The target is a DinB-like domain-containing protein from Deinococcus.

Target sequence: MPHLLHFTPAPARTPEVGVLLSVLHEARARTLAHLAERPPDLDRQPAVGHSAGTLLYHVAAIELDWLYAEVRQEPFPDAVQEWFPHDVRDAAGHLSVVTGEPLERHLARLAWVRARLDDTFRDMTLPEFRRARRLEAYDVTPEWVLMHLSLHETHHAGQLALLP

Starting nanobody, numbered sequentially rather than by an antibody scheme: EVQLVESGGGLVQAGGFLRLSCELRGSAFDGDAMAWFRQAPGKEREFVAGMRQSPYYAEFVKGRFTISRDNAKSTVYLQMSSLKPEDTAIYFCARGHSLFFSRSASRYHYWGRGTQVTVSS

In silico complex, binder last:
């Protein structure tokens, strides 16, 4: 019996939100499946690119930043200082190096951010989903942000897959 | 009501020192990026220094200013040394909603009223 490749939208008030949320959830599921199948040396710095710990922290940090700075346009919750003790980038503009944390901590950070993202989008109406948030350099919709975050995680998942 | 209150400005001779303070009132001083900007008459507001966990500086600072923060006092500081007449401006404290500082003023949502720094030759 052939396996059906099928796409089930995530639960959401607005079907269009559910579709894009399901794409983001699938990107995460692929990241998690890879980590489970091939657990990385989180701190090992490759000759080119970034360690797995640095990449996992970065995925979480970018998701949080887009959620609060663009979509919500609100201050971070108090817990963010504990979850994100490093800046996203150093003074030279490189990703901040993250070491000394076990995989469980990285997975908990990703889950903590994702819970806030899912809560924000779950009850969003279609007009809100497509209403542009105005920024100096550009305007952006929550719809675009979900697409962007899916691409962003998939990009870094590719970098993770190349690590020895 | 979130308020940013700057203090420490004044008149100083070239080569002198000032320490600016910015107190955050009405909110917890948590993981937000904080920054100093300045604006001279007839010029656009320009980035001076910012930080969340690590400090970042505009190139014109050249090691003359140091940004720091005291989370227990909800206060960010700008220690200014080797002051030049070109540093004359109103200095503004700003608070953003990002994990990284930004050199763009549009990324900062709370602003103080500013404190005047005047450097005489």
């Amino acid at each position: 019996m052939p396996h059906l490749l099928h796409f089930t939208p995530a639960p959401a008030r607005t079907p269009e939100v559910g579709v894009l949320l399901s794409v983001l959830h699938e990107a995460r599921a692929r990241t998690l499946a890879h980590l489970a199948e091939r657990p990385p040396d989180l701190d090992r710095q490759p000759a080119v690119g970034h360690s797995a710990g640095t990449l996992l922290y970065h995925v979480a940090a970018i998701e949080l930043d887009w959620l609060y700075a663009e979509v919500r346009q609100e201050p971070f919750p108090d817990a963010v200082q504990e979850w994100f003790p490093h800046d996203v980038r150093d003074a030279a503009g490189h990703l901040s190096v993250v070491t000394g944390e076990p995989l469980e901590r990285h997975l908990a950070r990703l889950a903590w951010v994702r819970a806030r993202l899912d809560d924000t989008f779950r009850d969003m109406t279609l007009p809100e989903f497509r209403r542009a948030r105005r920024l100096e350099a550009y305007d952006v919709t929550p719809e675009w942000v979900l697409m962007h975050l899916s691409l962003h995680e998939t990009h870094h998942a590719g970098q993770l897959a190349l690590l020895p | 009501e979130v308020q940013l209150v700057e203090s420490g400005g004044g008149l100083v001779q070239a080569g002198g020192f000032l320490r600016l303070s910015c107190e955050l009132r009405g909110s917890a001083f948590d993981g937000d990026a904080m920054a100093w900007f300045r604006q001279a008459p007839g010029k656009e507001r320009e980035f001076v220094a910012g930080m969340r966990q690590s400090p970042y500086y505009a190139e014109f600072v050249k090691g003359r200013f140091t940004i720091s923060r005291d989370n227990a006092k909800s206060t960010v500081y700008l220690q200014m040394s080797s002051l030049k007449p070109e540093d004359t401006a109103i200095y503004f404290c700003a608070r953003g909603h990002s994990l990284f500082f930004s050199r763009s003023a549009s990324r900062y949502h709370y602003w103080g009223r500013g404190t005047q720094v005047t450097v005489s030759s």

Every structure and outcome here is a computed prediction, untested by experiment.

The first mutant changes the nanobody's Asp32 to Gln in CDR1 and Gln53 to Val in CDR2. Asp32 grazes target Pro75 and Phe76, while Gln53 rests against target Pro85 and Asp87. Is it predicted to out-bind the starting design? Yes, by a wide margin, and it becomes the running best. Gln32 lies against target Phe76 and hydrogen-bonds to its backbone. Val53 meets target His86 and Asp87, keeping a backbone hydrogen bond to the latter. The longer, neutral glutamine may suit this acidic region, though either mutation could supply the gain.

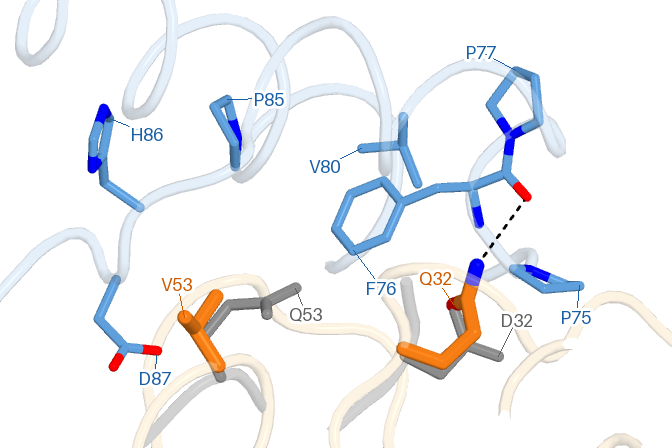
Asp32 to Gln and Gln53 to Val near target Phe76, His86 and Asp87, with old side chains gray, new ones orange and target residues blue. In every panel, a dashed line is a polar contact in that particular model; the text goes by what most predictions agree on, which may be fewer bonds.

Next, Arg107 in CDR3, which brushes target Glu70, changes to Pro. Which way does predicted binding move? Downward. Pro107 makes no lasting target contact. Losing a positive charge near an acid, or constraining the loop, could be responsible.

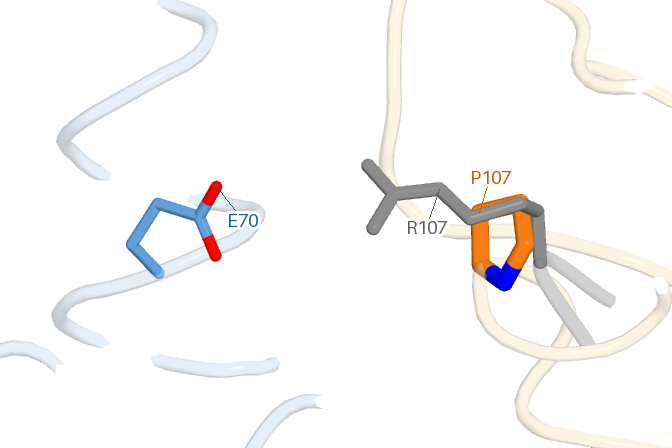
Arg107 to Pro, with target Glu70.

Gln32 to Met comes with Tyr56 to Val in CDR2. Gln32 bonds to the backbone of target Phe76, while Tyr56 has no steady partner on the target. What does this do to predicted affinity? It lowers it. Met32 touches target Pro75 and Phe76 but loses the hydrogen bond, a plausible cost. Val56 makes no contact, yet could contribute indirectly.

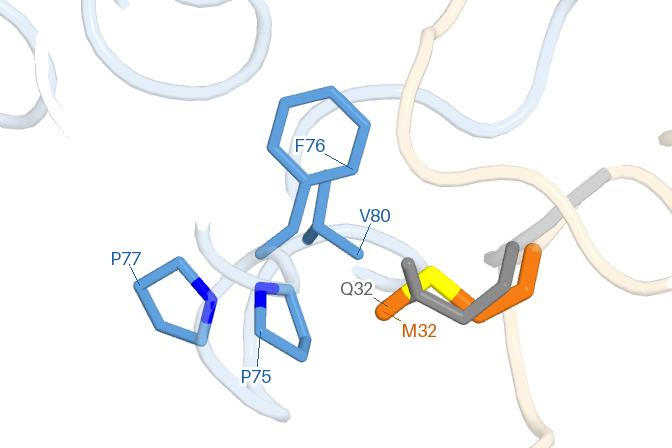
Gln32 to Met, with target Pro75 and Phe76.

In CDR3, His97 to Phe accompanies Phe101 to Val. His97 lies against target Glu74 and Pro75, and Phe101 has no regular target contact. How would you describe the predicted impact on binding? Positive, and both mutations join the running best. Phe97 also reaches target Gln73, and its nonpolar ring may suit the proline. Val101 stays clear, while the nanobody's Ser104 and Ser106 gain hydrogen bonds to target Glu136. The credit cannot be divided.

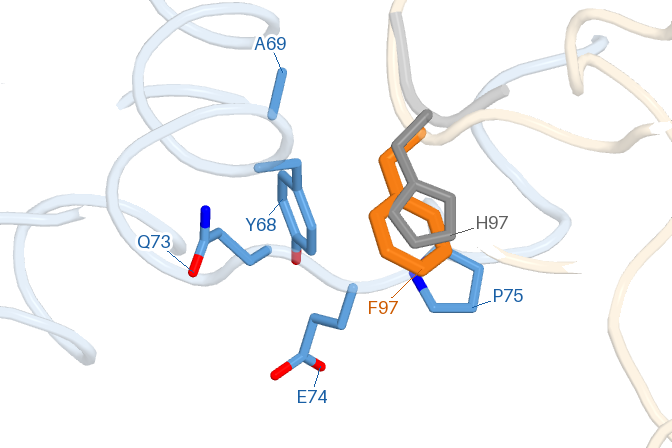
His97 to Phe, with target Gln73, Glu74 and Pro75.

Now Arg52 in CDR2 changes to Thr, and Phe97 to Ile. Arg52 hydrogen-bonds to the backbone of target Phe84 and His86, while Phe97 covers target Gln73 to Pro75. Does the modelled grip weaken or strengthen? It weakens greatly. No reliable bound arrangement emerges, so the new contacts are unknown. Threonine is probably too short to replace arginine and isoleucine lacks a flat ring, but neither is tested alone.

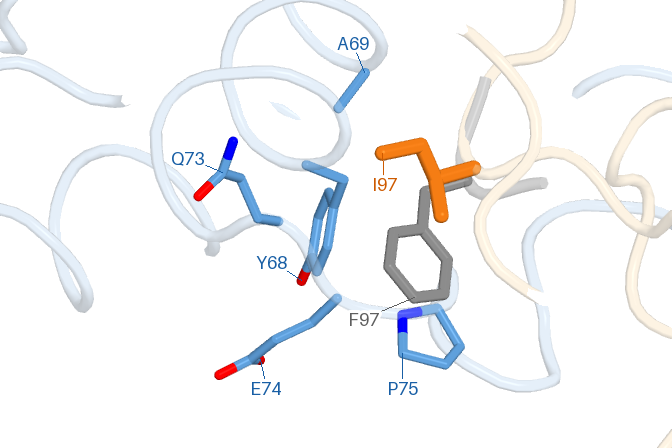
Phe97 to Ile, with target Gln73, Glu74 and Pro75.

Gly31 to Glu in CDR1 is paired with Phe97 to Trp. Gly31 skims target Phe76, Val80 and Gln81, and Phe97 rests on the neighboring Pro75 stretch. Is this mutant predicted to out-bind the running best? No, it falls far short. Glu31 makes more contact but brings its negative charge close to target Asp78. Trp97 extends to target Ala69, and Gln32 loses its hydrogen bond. Repulsion, extra bulk or both may be at work.

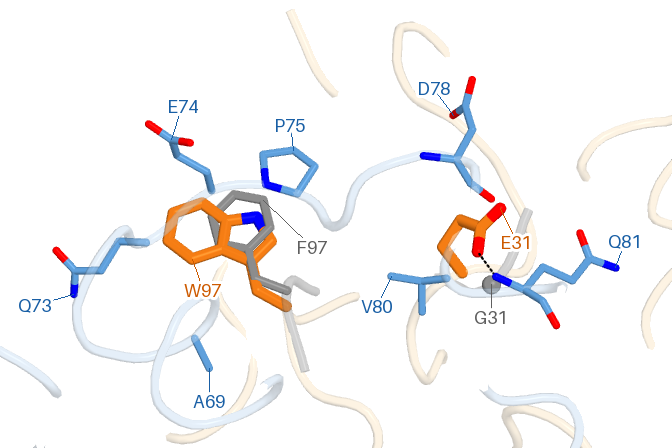
Gly31 to Glu and Phe97 to Trp, with target Ala69, Pro75, Asp78 and Gln81.

The next mutant takes Asp30 to Tyr in CDR1 and Arg52 to Lys. Asp30 touches target Gln81, and Arg52 holds the backbone of target Phe84 and His86. In which direction does computed binding shift? Sharply downward. Both replacements keep those contacts, but Gln32 loses its bond to target Phe76. Either change may unsettle the adjoining loops, though the contacts do not say which.

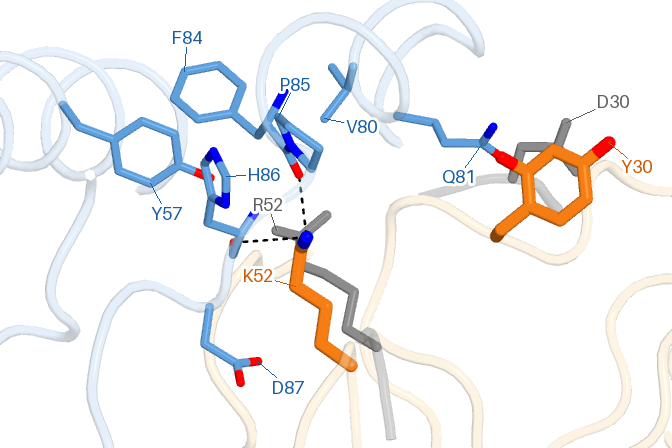
Asp30 to Tyr and Arg52 to Lys, with target Gln81, Phe84 and His86.

Gln32, nestled against target Phe76 and bonded to its backbone, changes to Tyr alone. What happens to expected affinity? It drops steeply. Tyr32 keeps both interactions, but the nanobody's Phe97 leaves target Gln73, Glu74 and Pro75 and touches Ala69 instead. The large ring probably displaces it, so the hydrogen bond alone is not enough.

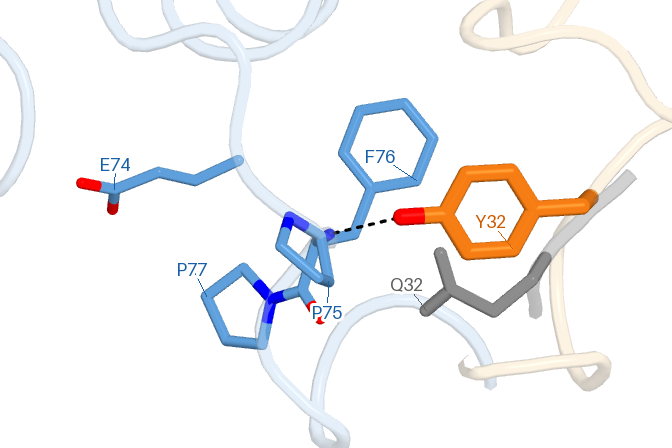
Gln32 to Tyr, with target Glu74, Pro75 and Phe76.

Arg52, the backbone partner of target Phe84 and His86, changes to Trp. What is the predicted impact on binding? Strongly negative. Trp52 retains those bonds and adds contact with target Val80 and Asp87, but the nanobody's Gln32 and Ser104 lose their hydrogen bonds. Arginine's shape and charge together may matter, since the lysine mutant keeps the charge and also fares poorly, albeit with a second mutation.

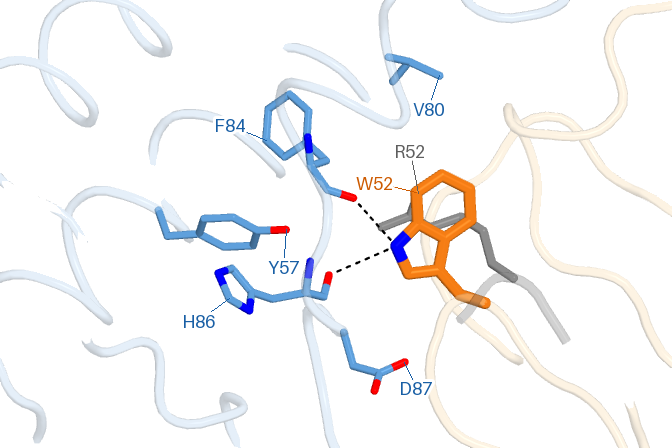
Arg52 to Trp, with target Val80, Phe84, His86 and Asp87.

Asp30, leaning on target Gln81, changes to Ser. Is the predicted grip weaker or stronger? Neither: it is essentially unchanged, and the running best keeps Asp30. Ser30 makes the same contact, suggesting that this spot does not need a charge.

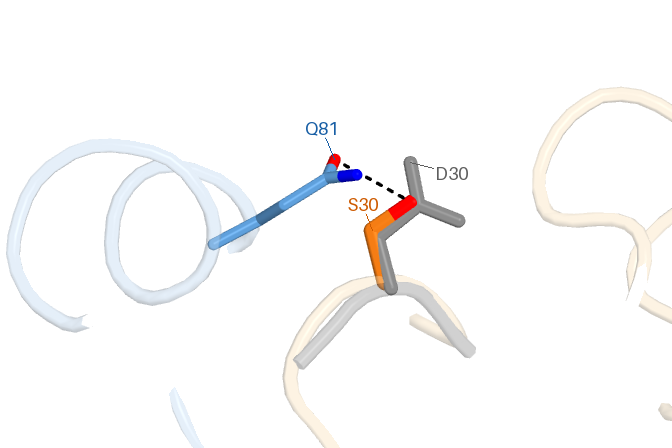
Asp30 to Ser, with target Gln81.

Leu99 in CDR3 changes to Phe. The leucine fills a largely nonpolar pocket formed by target Ala61, Leu64, Asp65, Phe76, Phe84 and Val88. Can this mutant out-bind the running best in the prediction? Yes, it can, and Phe99 is carried forward. It keeps those contacts and a backbone hydrogen bond to target Asp65, and also reaches target Val80. The larger ring probably fills the pocket more completely.

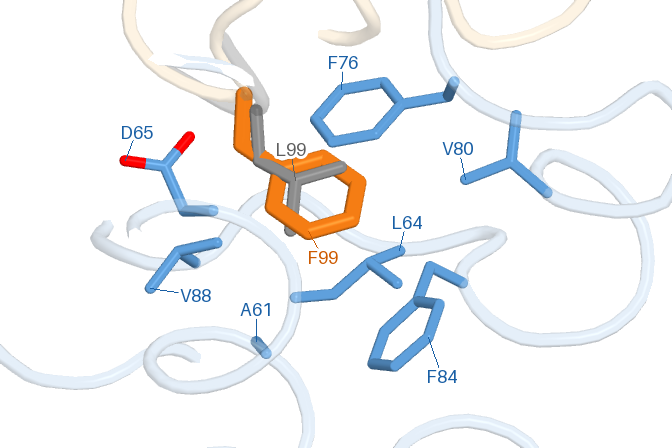
Leu99 to Phe, with target Leu64, Phe76, Val80, Phe84 and Val88.

Gln32 to Asp comes with Phe99 to Leu. Gln32 bonds to target Phe76, and Phe99 occupies the pocket. Which direction does modelled binding take? Steeply downward. Asp32 only grazes the target and loses the hydrogen bond, while Leu99 no longer reaches target Val80. The fall exceeds the earlier gain from Phe99, suggesting that the short, acidic Asp32 carries its own cost.

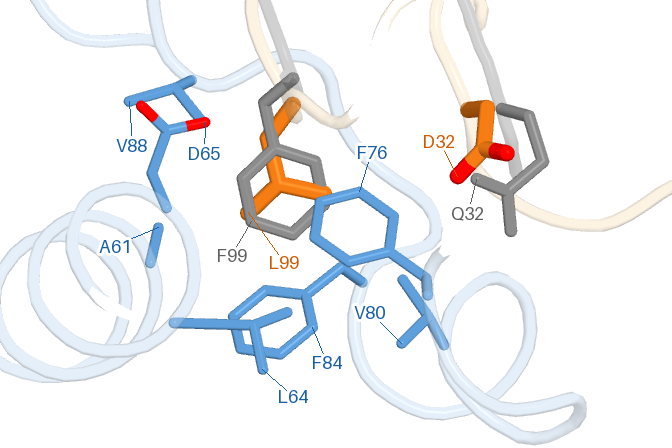
Gln32 to Asp and Phe99 to Leu, with target Phe76, Val80 and Phe84.

Phe29 to Ile in CDR1 accompanies Ser54 to Thr in CDR2. Phe29 has no stable target contact, while Ser54 hydrogen-bonds to target Asp87 through both backbone and side chain. What does the pair do to computed affinity? It lowers it. Thr54 keeps those bonds and Ile29 stays off the target, so the contacts leave the loss unexplained.

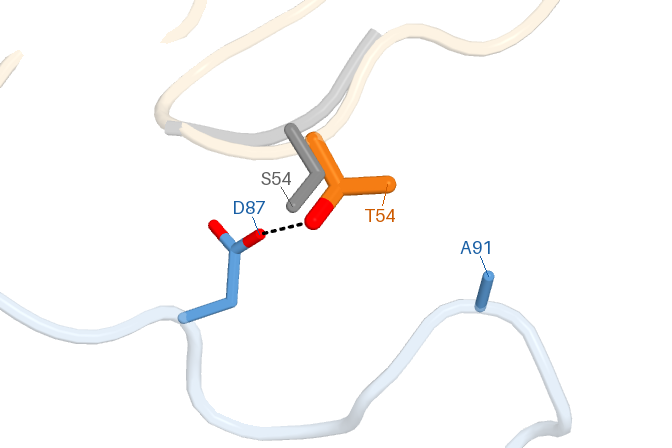
Ser54 to Thr, with target Asp87 and Ala91.

Asp30 to Ser is now paired with Phe100 to Ser in CDR3. Asp30 touches target Gln81, and Phe100 spreads across target Ile62, Asp65, Val88 and Arg89. How would you describe the expected effect on binding? Negative. Ser30 gains a hydrogen bond to target Gln81, but Ser100 loses hold of the target. Since Ser30 alone makes little difference, the missing ring is the likely cause.

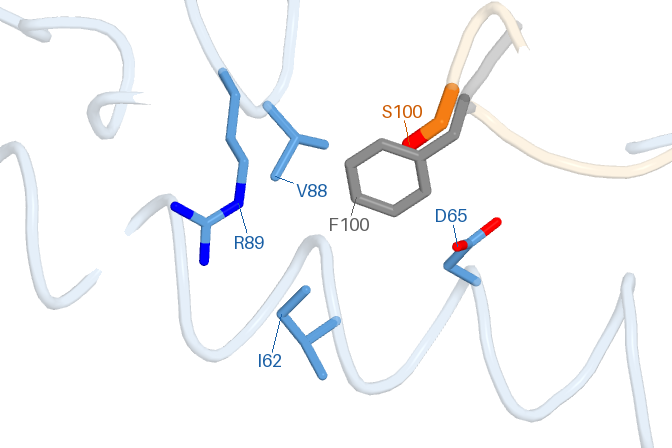
Phe100 to Ser, with target Ile62, Asp65, Val88 and Arg89.

Arg95 in CDR3, which rests against target Pro75, changes to Glu. Does that loosen or tighten the predicted grip? It loosens it. Glu95 makes no lasting contact, and the nanobody's Gly31 and Gln32 lose their hydrogen bonds to the target. Reversing the charge near an acidic loop may disturb the fit of CDR1.

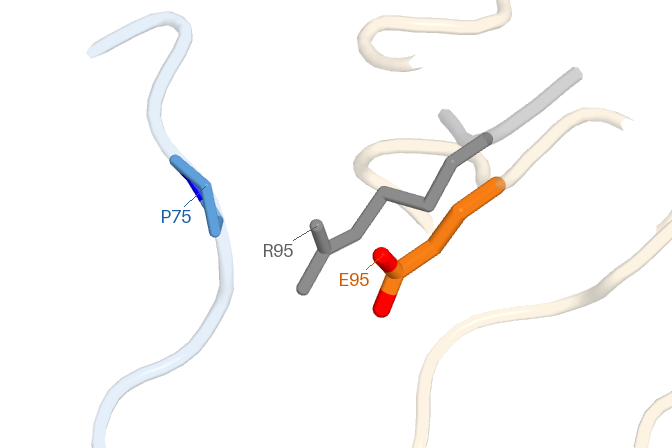
Arg95 to Glu, with target Pro75.

In CDR1, Ser27 to Val joins Gln32 to Met. Ser27 lightly touches target Pro75, and Gln32 bonds to the backbone of target Phe76. Is the mutant expected to out-bind the running best? No, it falls far short. Val27 is out of contact, and Met32 touches target Phe76 without the hydrogen bond. Both Met32 mutants lose that bond and fare worse, although neither isolates the mutation.

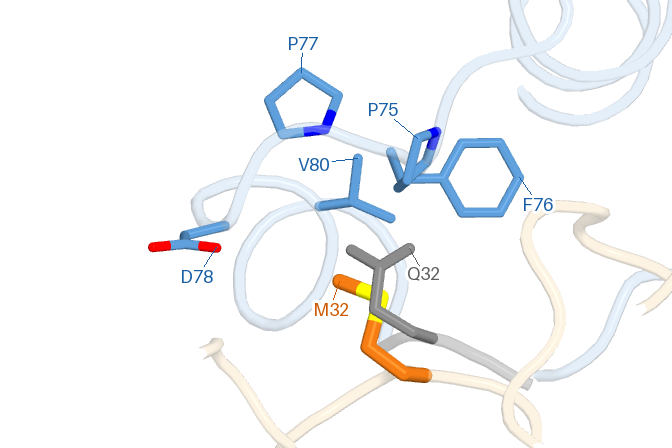
Gln32 to Met, with target Pro75, Phe76 and Pro77.

The best design overall carries Asp32 to Gln, Gln53 to Val, His97 to Phe, Leu99 to Phe and Phe101 to Val. It is predicted to bind far better than the start, with a confidently modelled interface.

Final sequence: EVQLVESGGGLVQAGGFLRLSCELRGSAFDGQAMAWFRQAPGKEREFVAGMRVSPYYAEFVKGRFTISRDNAKSTVYLQMSSLKPEDTAIYFCARGFSFFVSRSASRYHYWGRGTQVTVSS

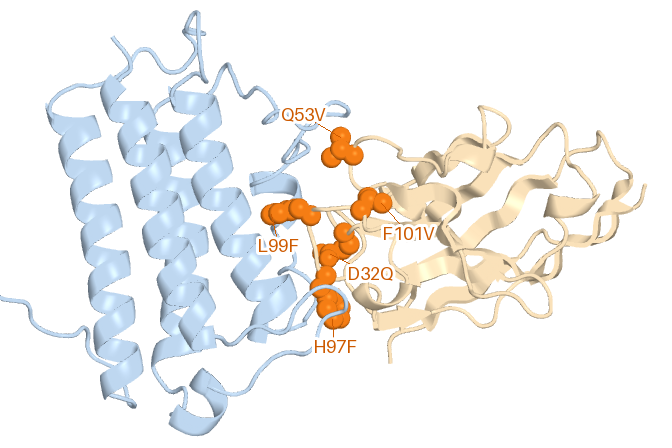
The final complex, with the target pale blue, the nanobody pale orange and side chains that differ from the start as orange spheres.

Against this target, the predictions favor an aromatic CDR3: Phe99 in the pocket lined by target Leu64, Phe76, Val80 and Phe84, Phe100 over target Ile62 and Val88, and Phe97 beside target Pro75. Around it they favor polar side chains that reach the target's backbone, with Gln32 at target Phe76 and Arg52 at target Phe84 and His86. The nanobody's Arg95 and Arg107 are worth keeping near this acidic surface. Its Ser54, Ser98, Ser104 and Ser106 supply hydrogen bonds to target Asp87, Asp65 and Glu136, though none is tested alone. Position 30 accepts either Asp or Ser.

The predictions disfavor large rings at nanobody positions 32 and 52, an acid at 95 and proline at 107. Paired mutations also caution against acids at 31 and 32, Met at 32, Ile or Trp at 97 and a small side chain at 100. Added contact seems useful only when neighboring interactions survive it.